# Designing a minibinder against a DinB family protein

The target was a DinB family protein from a Gemmatimonadales bacterium.

Target sequence: MHPELDHHARLLRYDAWANAEAVSSLGRGTPSAQALRWMGHIVGSELLWISRLTEEPPRLAVWPELDVEAAAARVDELARAWPSYLSGVGAEDLGDGVAYRNSLGEFWTSTVGDILTHVVIHSAYHRGQIAAAVRSAGGEPAYTDFIHAARRDLIE

Starting binder sequence: LEEQYRAVRDESRRILAEVAAIADPAERARAAKEAVEAQAGKLLVLFELAKINPTPEKKALARQIGKFLNEMQERFVGPDVF

The predicted pose of the binder on its target:
């Protein structure tokens, strides 16, 4: 595997692990409503980006109403979907443009590589919000720092 | 295909220059949004055509088309949301 593509694949494996840890933290007690809303947004957003990359209809709303079990099922689905998508991607494809309509109906393009990077960064942003909400509700948040996962060999 | 892109790009610049000259701000804003949407539709057709049987030259052209489309949206409509 080309080093650039391998890096994207590794980051998406991290993303899947981190999302699984985050949703598990919601299942250990009474979930914060706001934490669950952000967890739903992570999975809805990732499914939207896959739909744009594969030119298929979106499978889920971007702000879905999910319970913990449904959110966990979507996290599992995405953990399989990203490796499946990447199996058909070569390093030469990372610079290819992907056209889509945003939520305002405006046409934009982004490269495949930037989309893959965005998914990982966007999910990490919202996992920070989830962790804060879990703590505010008296729960124990998941510890999903990338360097923690890397040091502990949790990304594979 | 590059000739077709250049024609649409030049047309888009002319139309948006005409829109910019509209005196009434409300009419100008509405005309800008409509013109951008119409021209974006034409650019998307060419963008998708550049993806058929791709060569390095066609990939470079698709990137040019995508950049112009993004610039047109940013300049006249505003930044992206979800």
């Amino acid at each position: 595997m080309h080093p650039e593509l391998d890096h994207h694949a590794r980051l998406l494996r991290y993303d899947a692990w981190a999302n699984a840890e985050a949703v598990s933290s919601l299942g250990r007690g009474t979930p914060s409503a706001q934490a669950l809303r952000w967890m739903g947004h992570i999975v809805g957003s990732e499914l939207l980006w896959i739909s744009r990359l594969t030119e298929e209809p979106p499978r889920l709303a971007v702000w879905p109403e999910l319970d913990v079990e449904a959110a966990a099922a979507r996290v599992d689905e995405l953990a399989r979907a990203w490796p499946s998508y990447l199996s058909g991607v070569g390093a030469e494809d990372l610079g290819d443009g992907v056209a889509y309509r945003n939520s305002l109906g405006e046409f934009w393009t982004s490269t495949v590589g930037d989309i893959l990077t965005h998914v990982v960064i966007h999910s990490a942003y919202h996992r920070g919000q989830i962790a804060a909400a879990v703590r505010s509700a008296g729960g124990e948040p998941a510890y999903t720092d990338f360097i923690h996962a890397a040091r502990r060999d949790l990304i594979e | 295909l590059e000739e077709q892109y250049r024609a649409v790009r030049d047309e888009s610049r002319r139309i948006l220059a005409e829109v910019a000259a509209i005196a009434d701000p409300a009419e100008r804003a509405r005309a800008a949004k409509e013109a951008v949407e119409a021209q974006a539709g034409k650019l998307l057709v060419l963008f998708e055509l550049a993806k058929i049987n791709p060569t390095p030259e066609k990939k470079a052209l698709a990137r040019q088309i995508g950049k112009f489309l993004n610039e047109m949206q940013e300049r006249f409509v505003g930044p992206d949301v979800f």

All structures and binding outcomes described here were predicted by computer rather than measured.

Mutant 1. The binder substitutions A40K, N70F and V77N together came out behind the starting design in the prediction. They added a charge to helix 2, and an aromatic ring and an amide to helix 3. Neither design could be placed reliably on the target, so contacts offered no explanation. The starting design remained the current lead.

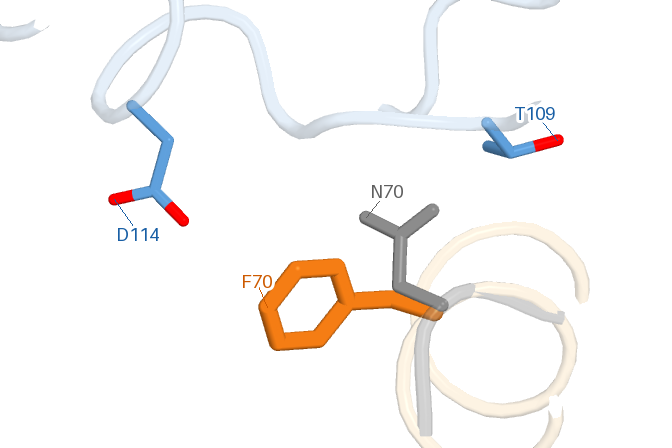
N70F near target Thr109 and Asp114, with the old binder laid onto the new pose, the old side chain in gray, the new one in orange and target residues in blue. Here and below, any dashes link polar atoms that lie close in one sampled model; only those that persist from model to model count as bonds in the text.

Mutant 2. With E71D, the prediction was about level with the current lead. This shortened an acidic side chain on binder helix 3 while keeping its charge. The binder's position on the target stayed uncertain, and the substitution was not kept.

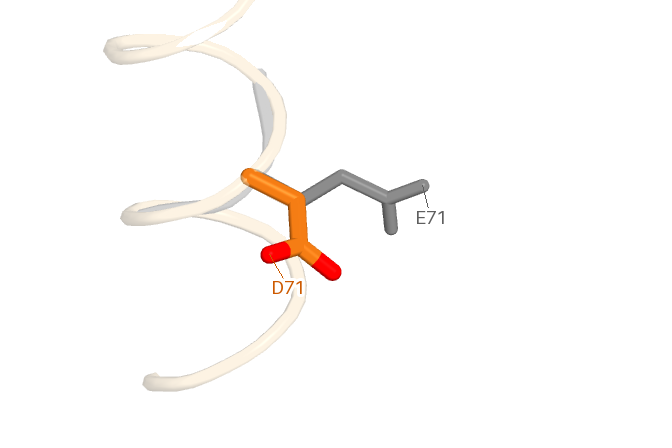
E71D, with no target residue close enough to be drawn.

Mutant 3. Pairing L44V with V81F put the design far ahead in the prediction and made it the current lead. The binder now had a well-defined pose: its Val44, on helix 2, lay against target Phe107, and its Phe81, in the C-terminal loop, against target Leu104. Both contacts joined nonpolar surfaces, but this mutant could not show which substitution mattered.

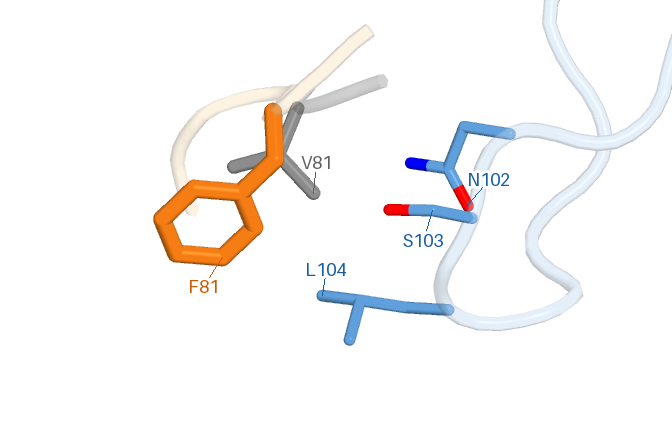
V81F beside target Asn102, Ser103 and Leu104.

Mutant 4. V77N and G78I left the predicted outcome essentially unchanged. At the end of binder helix 3, Val77 had rested on target Glu106, whereas asparagine found no lasting partner. In the adjoining loop, Gly78 had grazed target Trp108, and isoleucine only brushed target Leu104 and Glu106. These contacts seemed peripheral, and neither substitution was carried forward.

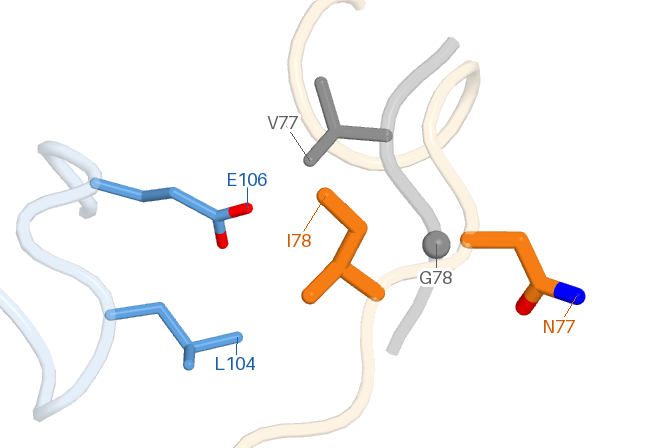
V77N and G78I near target Leu104 and Glu106, with the old binder laid onto the new pose.

Mutant 5. The combination of L69A and F82T came out behind in the prediction. On binder helix 3, Leu69 had reached both Phe107 and Trp108 of the target, but alanine reached only Phe107. The binder's terminal Phe82 had lain against target His41 and Val62, while threonine merely skimmed Leu104. Binder Val77 also left target Glu106. Shrinking two hydrophobic side chains probably cost buried surface, though their shares could not be separated.

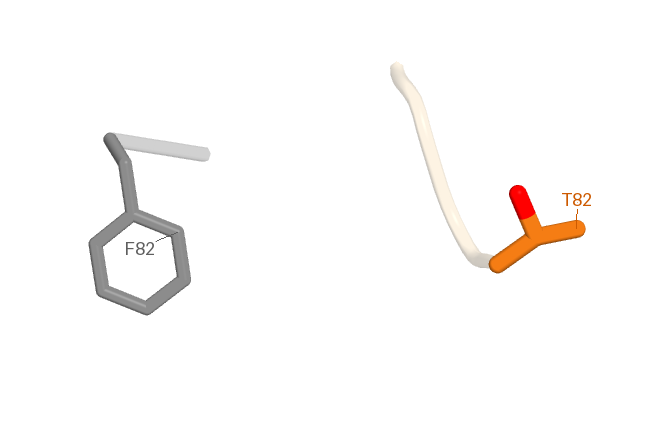
F82T, with the old binder laid onto the new pose and no target residue near enough to be drawn.

Mutant 6. A design carrying G41E, Q73M and F81P fell behind the current lead in the prediction. Gln73, on binder helix 3, had hydrogen-bonded to the backbone of target Phe107 and packed against Phe107 and Trp108. Methionine, which has no side-chain donor, lost that bond and lay against target Glu106 and Trp108. Binder Glu41, on helix 2, touched the target only lightly, Pro81 still met target Leu104, and Phe82 gained a backbone hydrogen bond with target Ser103. The missing glutamine bond was a plausible but unisolated cause.

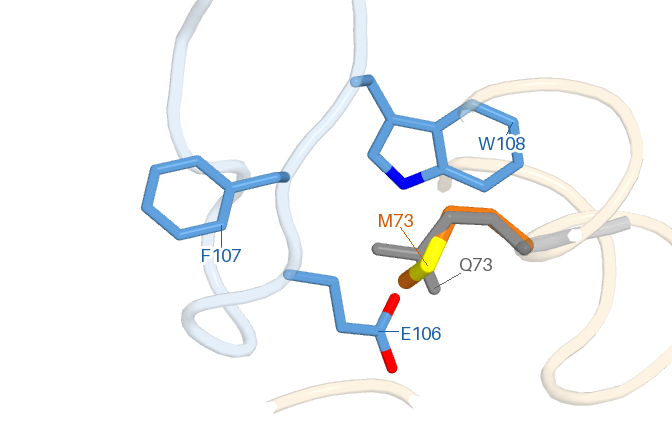
Q73M beside target Glu106, Phe107 and Trp108.

Mutant 7. E74F alone came out far behind in the prediction. Glu74, on binder helix 3, had made only glancing contact with target Trp108, yet with phenylalanine there the binder no longer had a dependable pose. Such a light contact did not explain so large a loss.

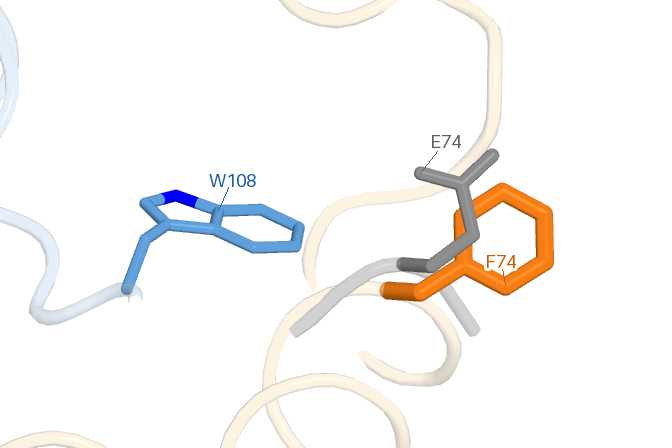
E74F next to target Trp108.

Mutant 8. The single substitution G41R came out ahead in the prediction and joined the current lead. Gly41, on binder helix 2, had just grazed target Phe107. Arginine sat near target Arg101, a pairing of like charges that would normally repel, so the contacts did not account for the gain. Arginine favors a helix more than glycine does and may have steadied helix 2.

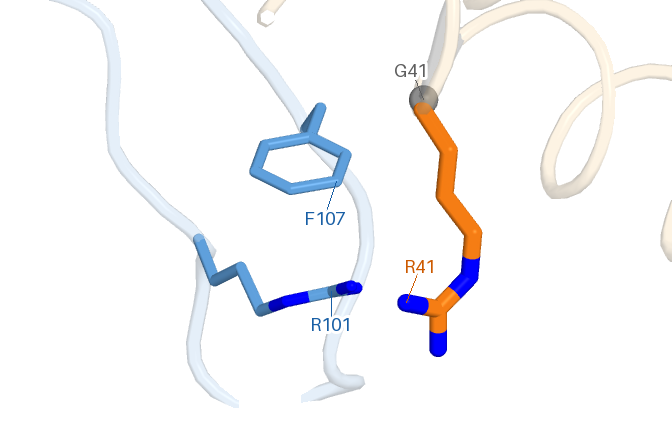
G41R near target Arg101 and Phe107.

Mutant 9. Together, E37F and L69Y dropped the design far behind in the prediction. Glu37, on binder helix 2, had formed a salt bridge with target Arg101, and Leu69 had fitted against target Phe107 and Trp108. The mutant could not be positioned with confidence. Losing the charge pair, crowding the aromatic patch with tyrosine, or both may have been responsible.

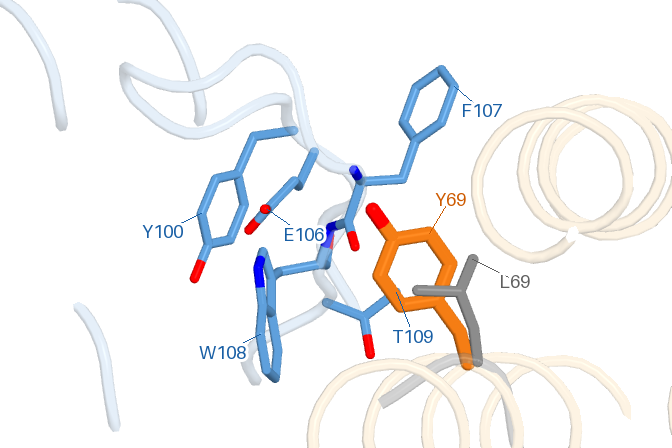
L69Y near target Tyr100, Phe107 and Trp108, with the mutant laid onto the earlier design's pose.

Mutant 10. F47R finished far behind the current lead in the prediction. Phe47, on binder helix 2, had covered target strand residues Gly97, Val98, Ala99 and Thr109. Arginine reached only Gly97, hydrogen-bonding to its backbone. New polar contacts appeared, including a salt bridge from binder Lys59 to target Asp93. However, binder Val44 left target Phe107, and binder Lys51 and Gly66 lost their hydrogen bonds to target Gly97 and Thr109, respectively. A flexible, charged chain apparently could not replace a broad ring on this largely nonpolar surface.

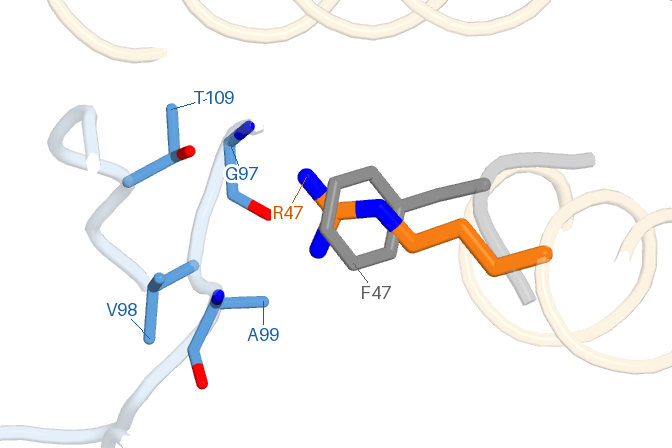
F47R beside target Gly97, Val98, Ala99 and Thr109, with the old binder laid onto the new pose.

Mutant 11. The prediction placed Q73N with D80Y far behind. Binder Asn73 kept the hydrogen bond to the backbone of target Phe107, but the shorter side chain packed only against Trp108. In the binder's tail, Asp80 had hydrogen-bonded to target Asn102 and leaned on Trp108; tyrosine lost the bond and scarcely met the ring. A new bond from the backbone of binder Phe82 to target Arg52 evidently did not compensate. Either substitution could have driven the loss.

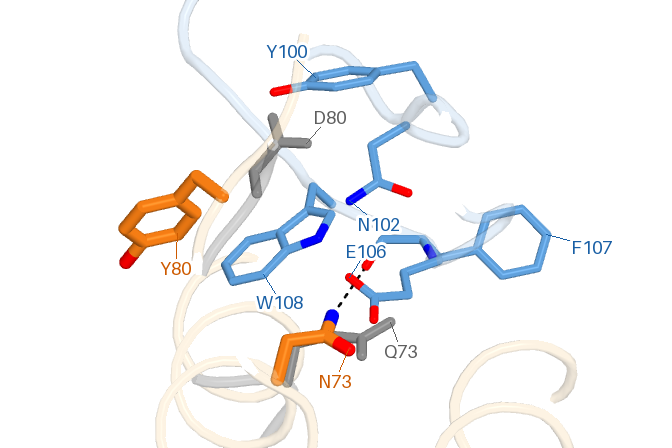
Q73N and D80Y among target Tyr100, Asn102, Glu106, Phe107 and Trp108.

Mutant 12. V44L and N53D came out behind in the prediction. In the current lead, binder Val44 touched target Ala99 and Phe107, whereas the restored leucine touched only Phe107. Binder Lys51 traded its hydrogen bond with target Gly97 for a salt bridge with Glu55. Binder loop position 53 had no consistent contact in either form. A preference for the smaller valine would agree with mutant 3, although an indirect effect of N53D remained possible.

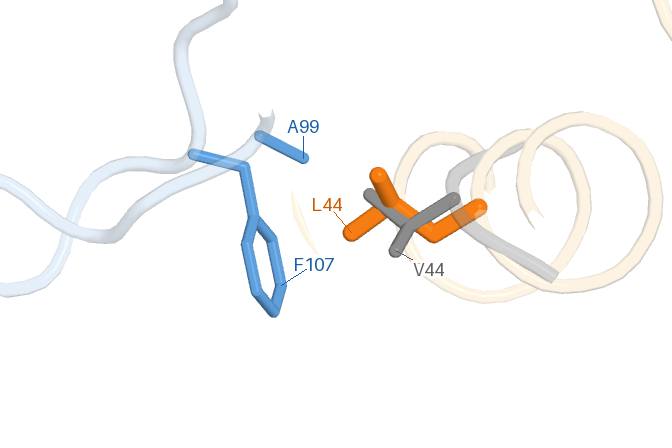
V44L beside target Ala99 and Phe107.

Mutant 13. With E37M, E74P and D80V, the design landed far behind in the prediction. Binder Met37 lay against target Phe107 but could not keep the salt bridge to Arg101. Binder Val80 lost the aspartate's contacts with target Asn102 and Trp108, while Pro74 lost a light touch on Trp108 and may have distorted helix 3. The salt bridge from binder Lys59 to target Asp96 also disappeared. New contacts from binder Arg41 and Phe82 apparently did not offset these losses, and no single substitution could be blamed.

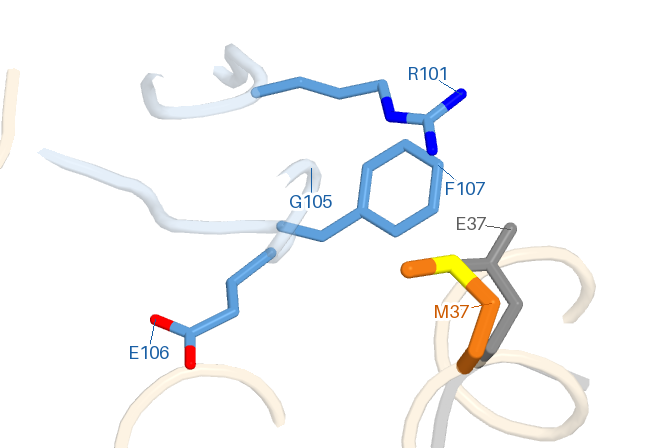
E37M near target Arg101, Gly105, Glu106 and Phe107.

Mutant 14. A23E, E71D and F81V came out far ahead in the prediction, and all three entered the current lead. Binder positions 23, in a loop, and 71, on helix 3, had no lasting target contact before or after. Phe81 had by now lost its steady contact, whereas the restored valine nestled against target Asn102 and Leu104. Binder Asp80 gained a hydrogen bond to target Tyr100, and the backbone of binder Phe82 bonded to target Ser103. The smaller residue may have let the tail settle closer, though the other substitutions could have contributed.

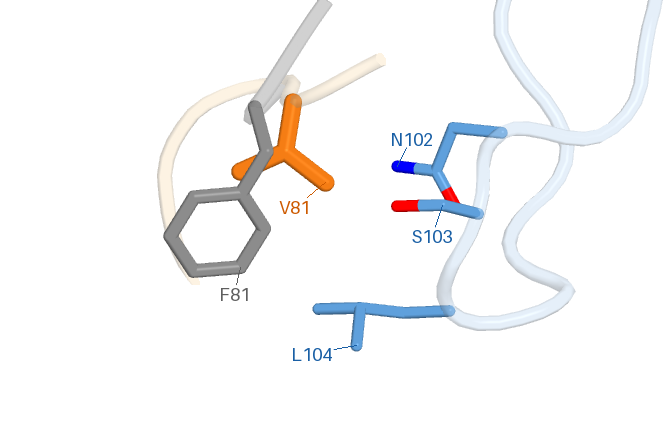
F81V beside target Asn102, Ser103 and Leu104.

Mutant 15. On its own, F47L fell far behind in the prediction. Where binder Phe47 had spanned target Gly97, Val98, Ala99 and Thr109, leucine only brushed the last two. Hydrogen bonds from binder Lys51 to target Gly97 and from binder Asp80 to target Asn102 were lost, although binder Lys59 gained a salt bridge with target Asp93. Together with F47R, this suggested that the site needed the ring's size and flat shape as well as its hydrophobicity.

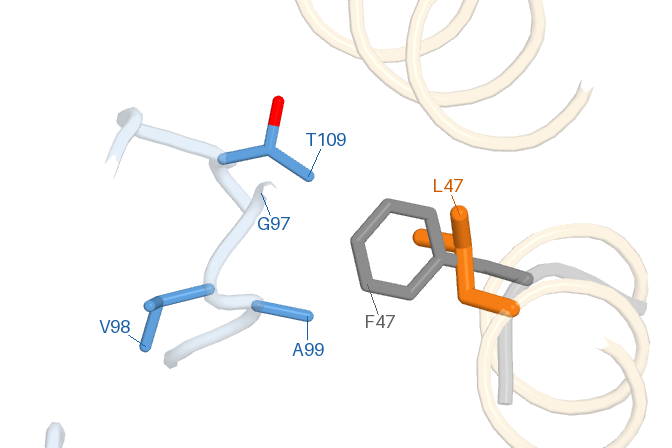
F47L beside target Gly97, Val98, Ala99 and Thr109.

Mutant 16. Combining A40F, Q73W and V81Q left the design far behind in the prediction. Binder Ala40, on helix 2, and Gln73 had both sat against target Phe107, and Val81 against target Asn102 and Leu104. No reliable pose remained. Large rings may have overcrowded Phe107, and glutamine may have suited Leu104 poorly, but these effects were not tested separately.

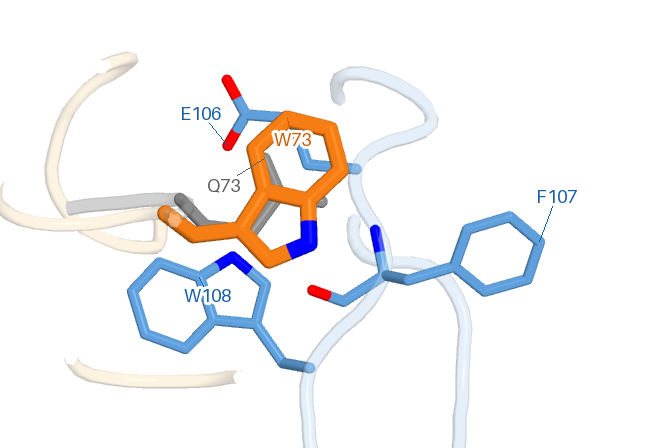
Q73W near target Glu106, Phe107 and Trp108.

The best design overall was mutant 14, which came out far ahead of the start in the prediction and had a confidently modelled interface. It carried A23E, G41R, L44V and E71D, with position 81 back at its original valine.

Final binder sequence: LEEQYRAVRDESRRILAEVAAIEDPAERARAAKEAVEAQARKLVVLFELAKINPTPEKKALARQIGKFLNDMQERFVGPDVF

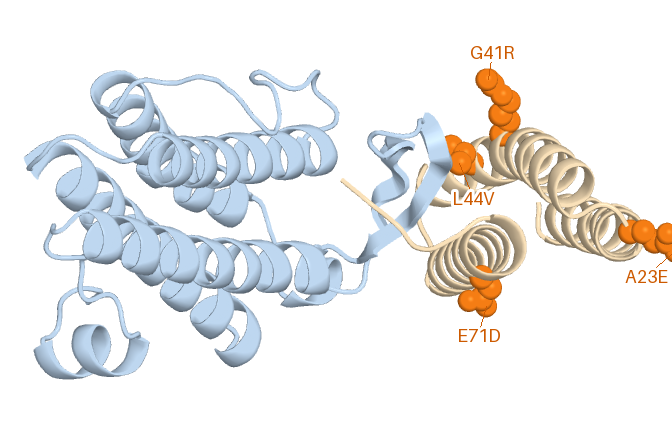
The final complex, with the target in pale blue, the binder in pale orange and the side chains that differ from the start as orange spheres.

The predictions favored a binder that covered the target's strands from Gly97 to Thr109. The clearest requirement was phenylalanine at binder position 47, where neither arginine nor leucine served. Around target Phe107 and Trp108, the favored binder used compact Ala40 and Val44, aliphatic Leu69, and a Gln73 amide that both packed and bonded to the target's backbone. Its acidic Glu37 paired with target Arg101. In its tail, Asp80 supplied hydrogen bonds, Val81 a small nonpolar contact, and Phe82 a ring against target His41, Ser45, Val62 and His122. Apart from Phe47, these preferences rested on combined substitutions. Binder Lys51, Lys59, Gly66 and Asn70 added polar contacts whose individual worth went untested.

The predictions also favored arginine over glycine at binder position 41 and glutamate over phenylalanine at 74, for reasons the contacts did not reveal. They argued against adding bulky aromatics around target Phe107 and Trp108, trimming the binder's large hydrophobic side chains at 47, 69 and 82, or exchanging its salt bridges and hydrogen bonds for nonpolar bulk.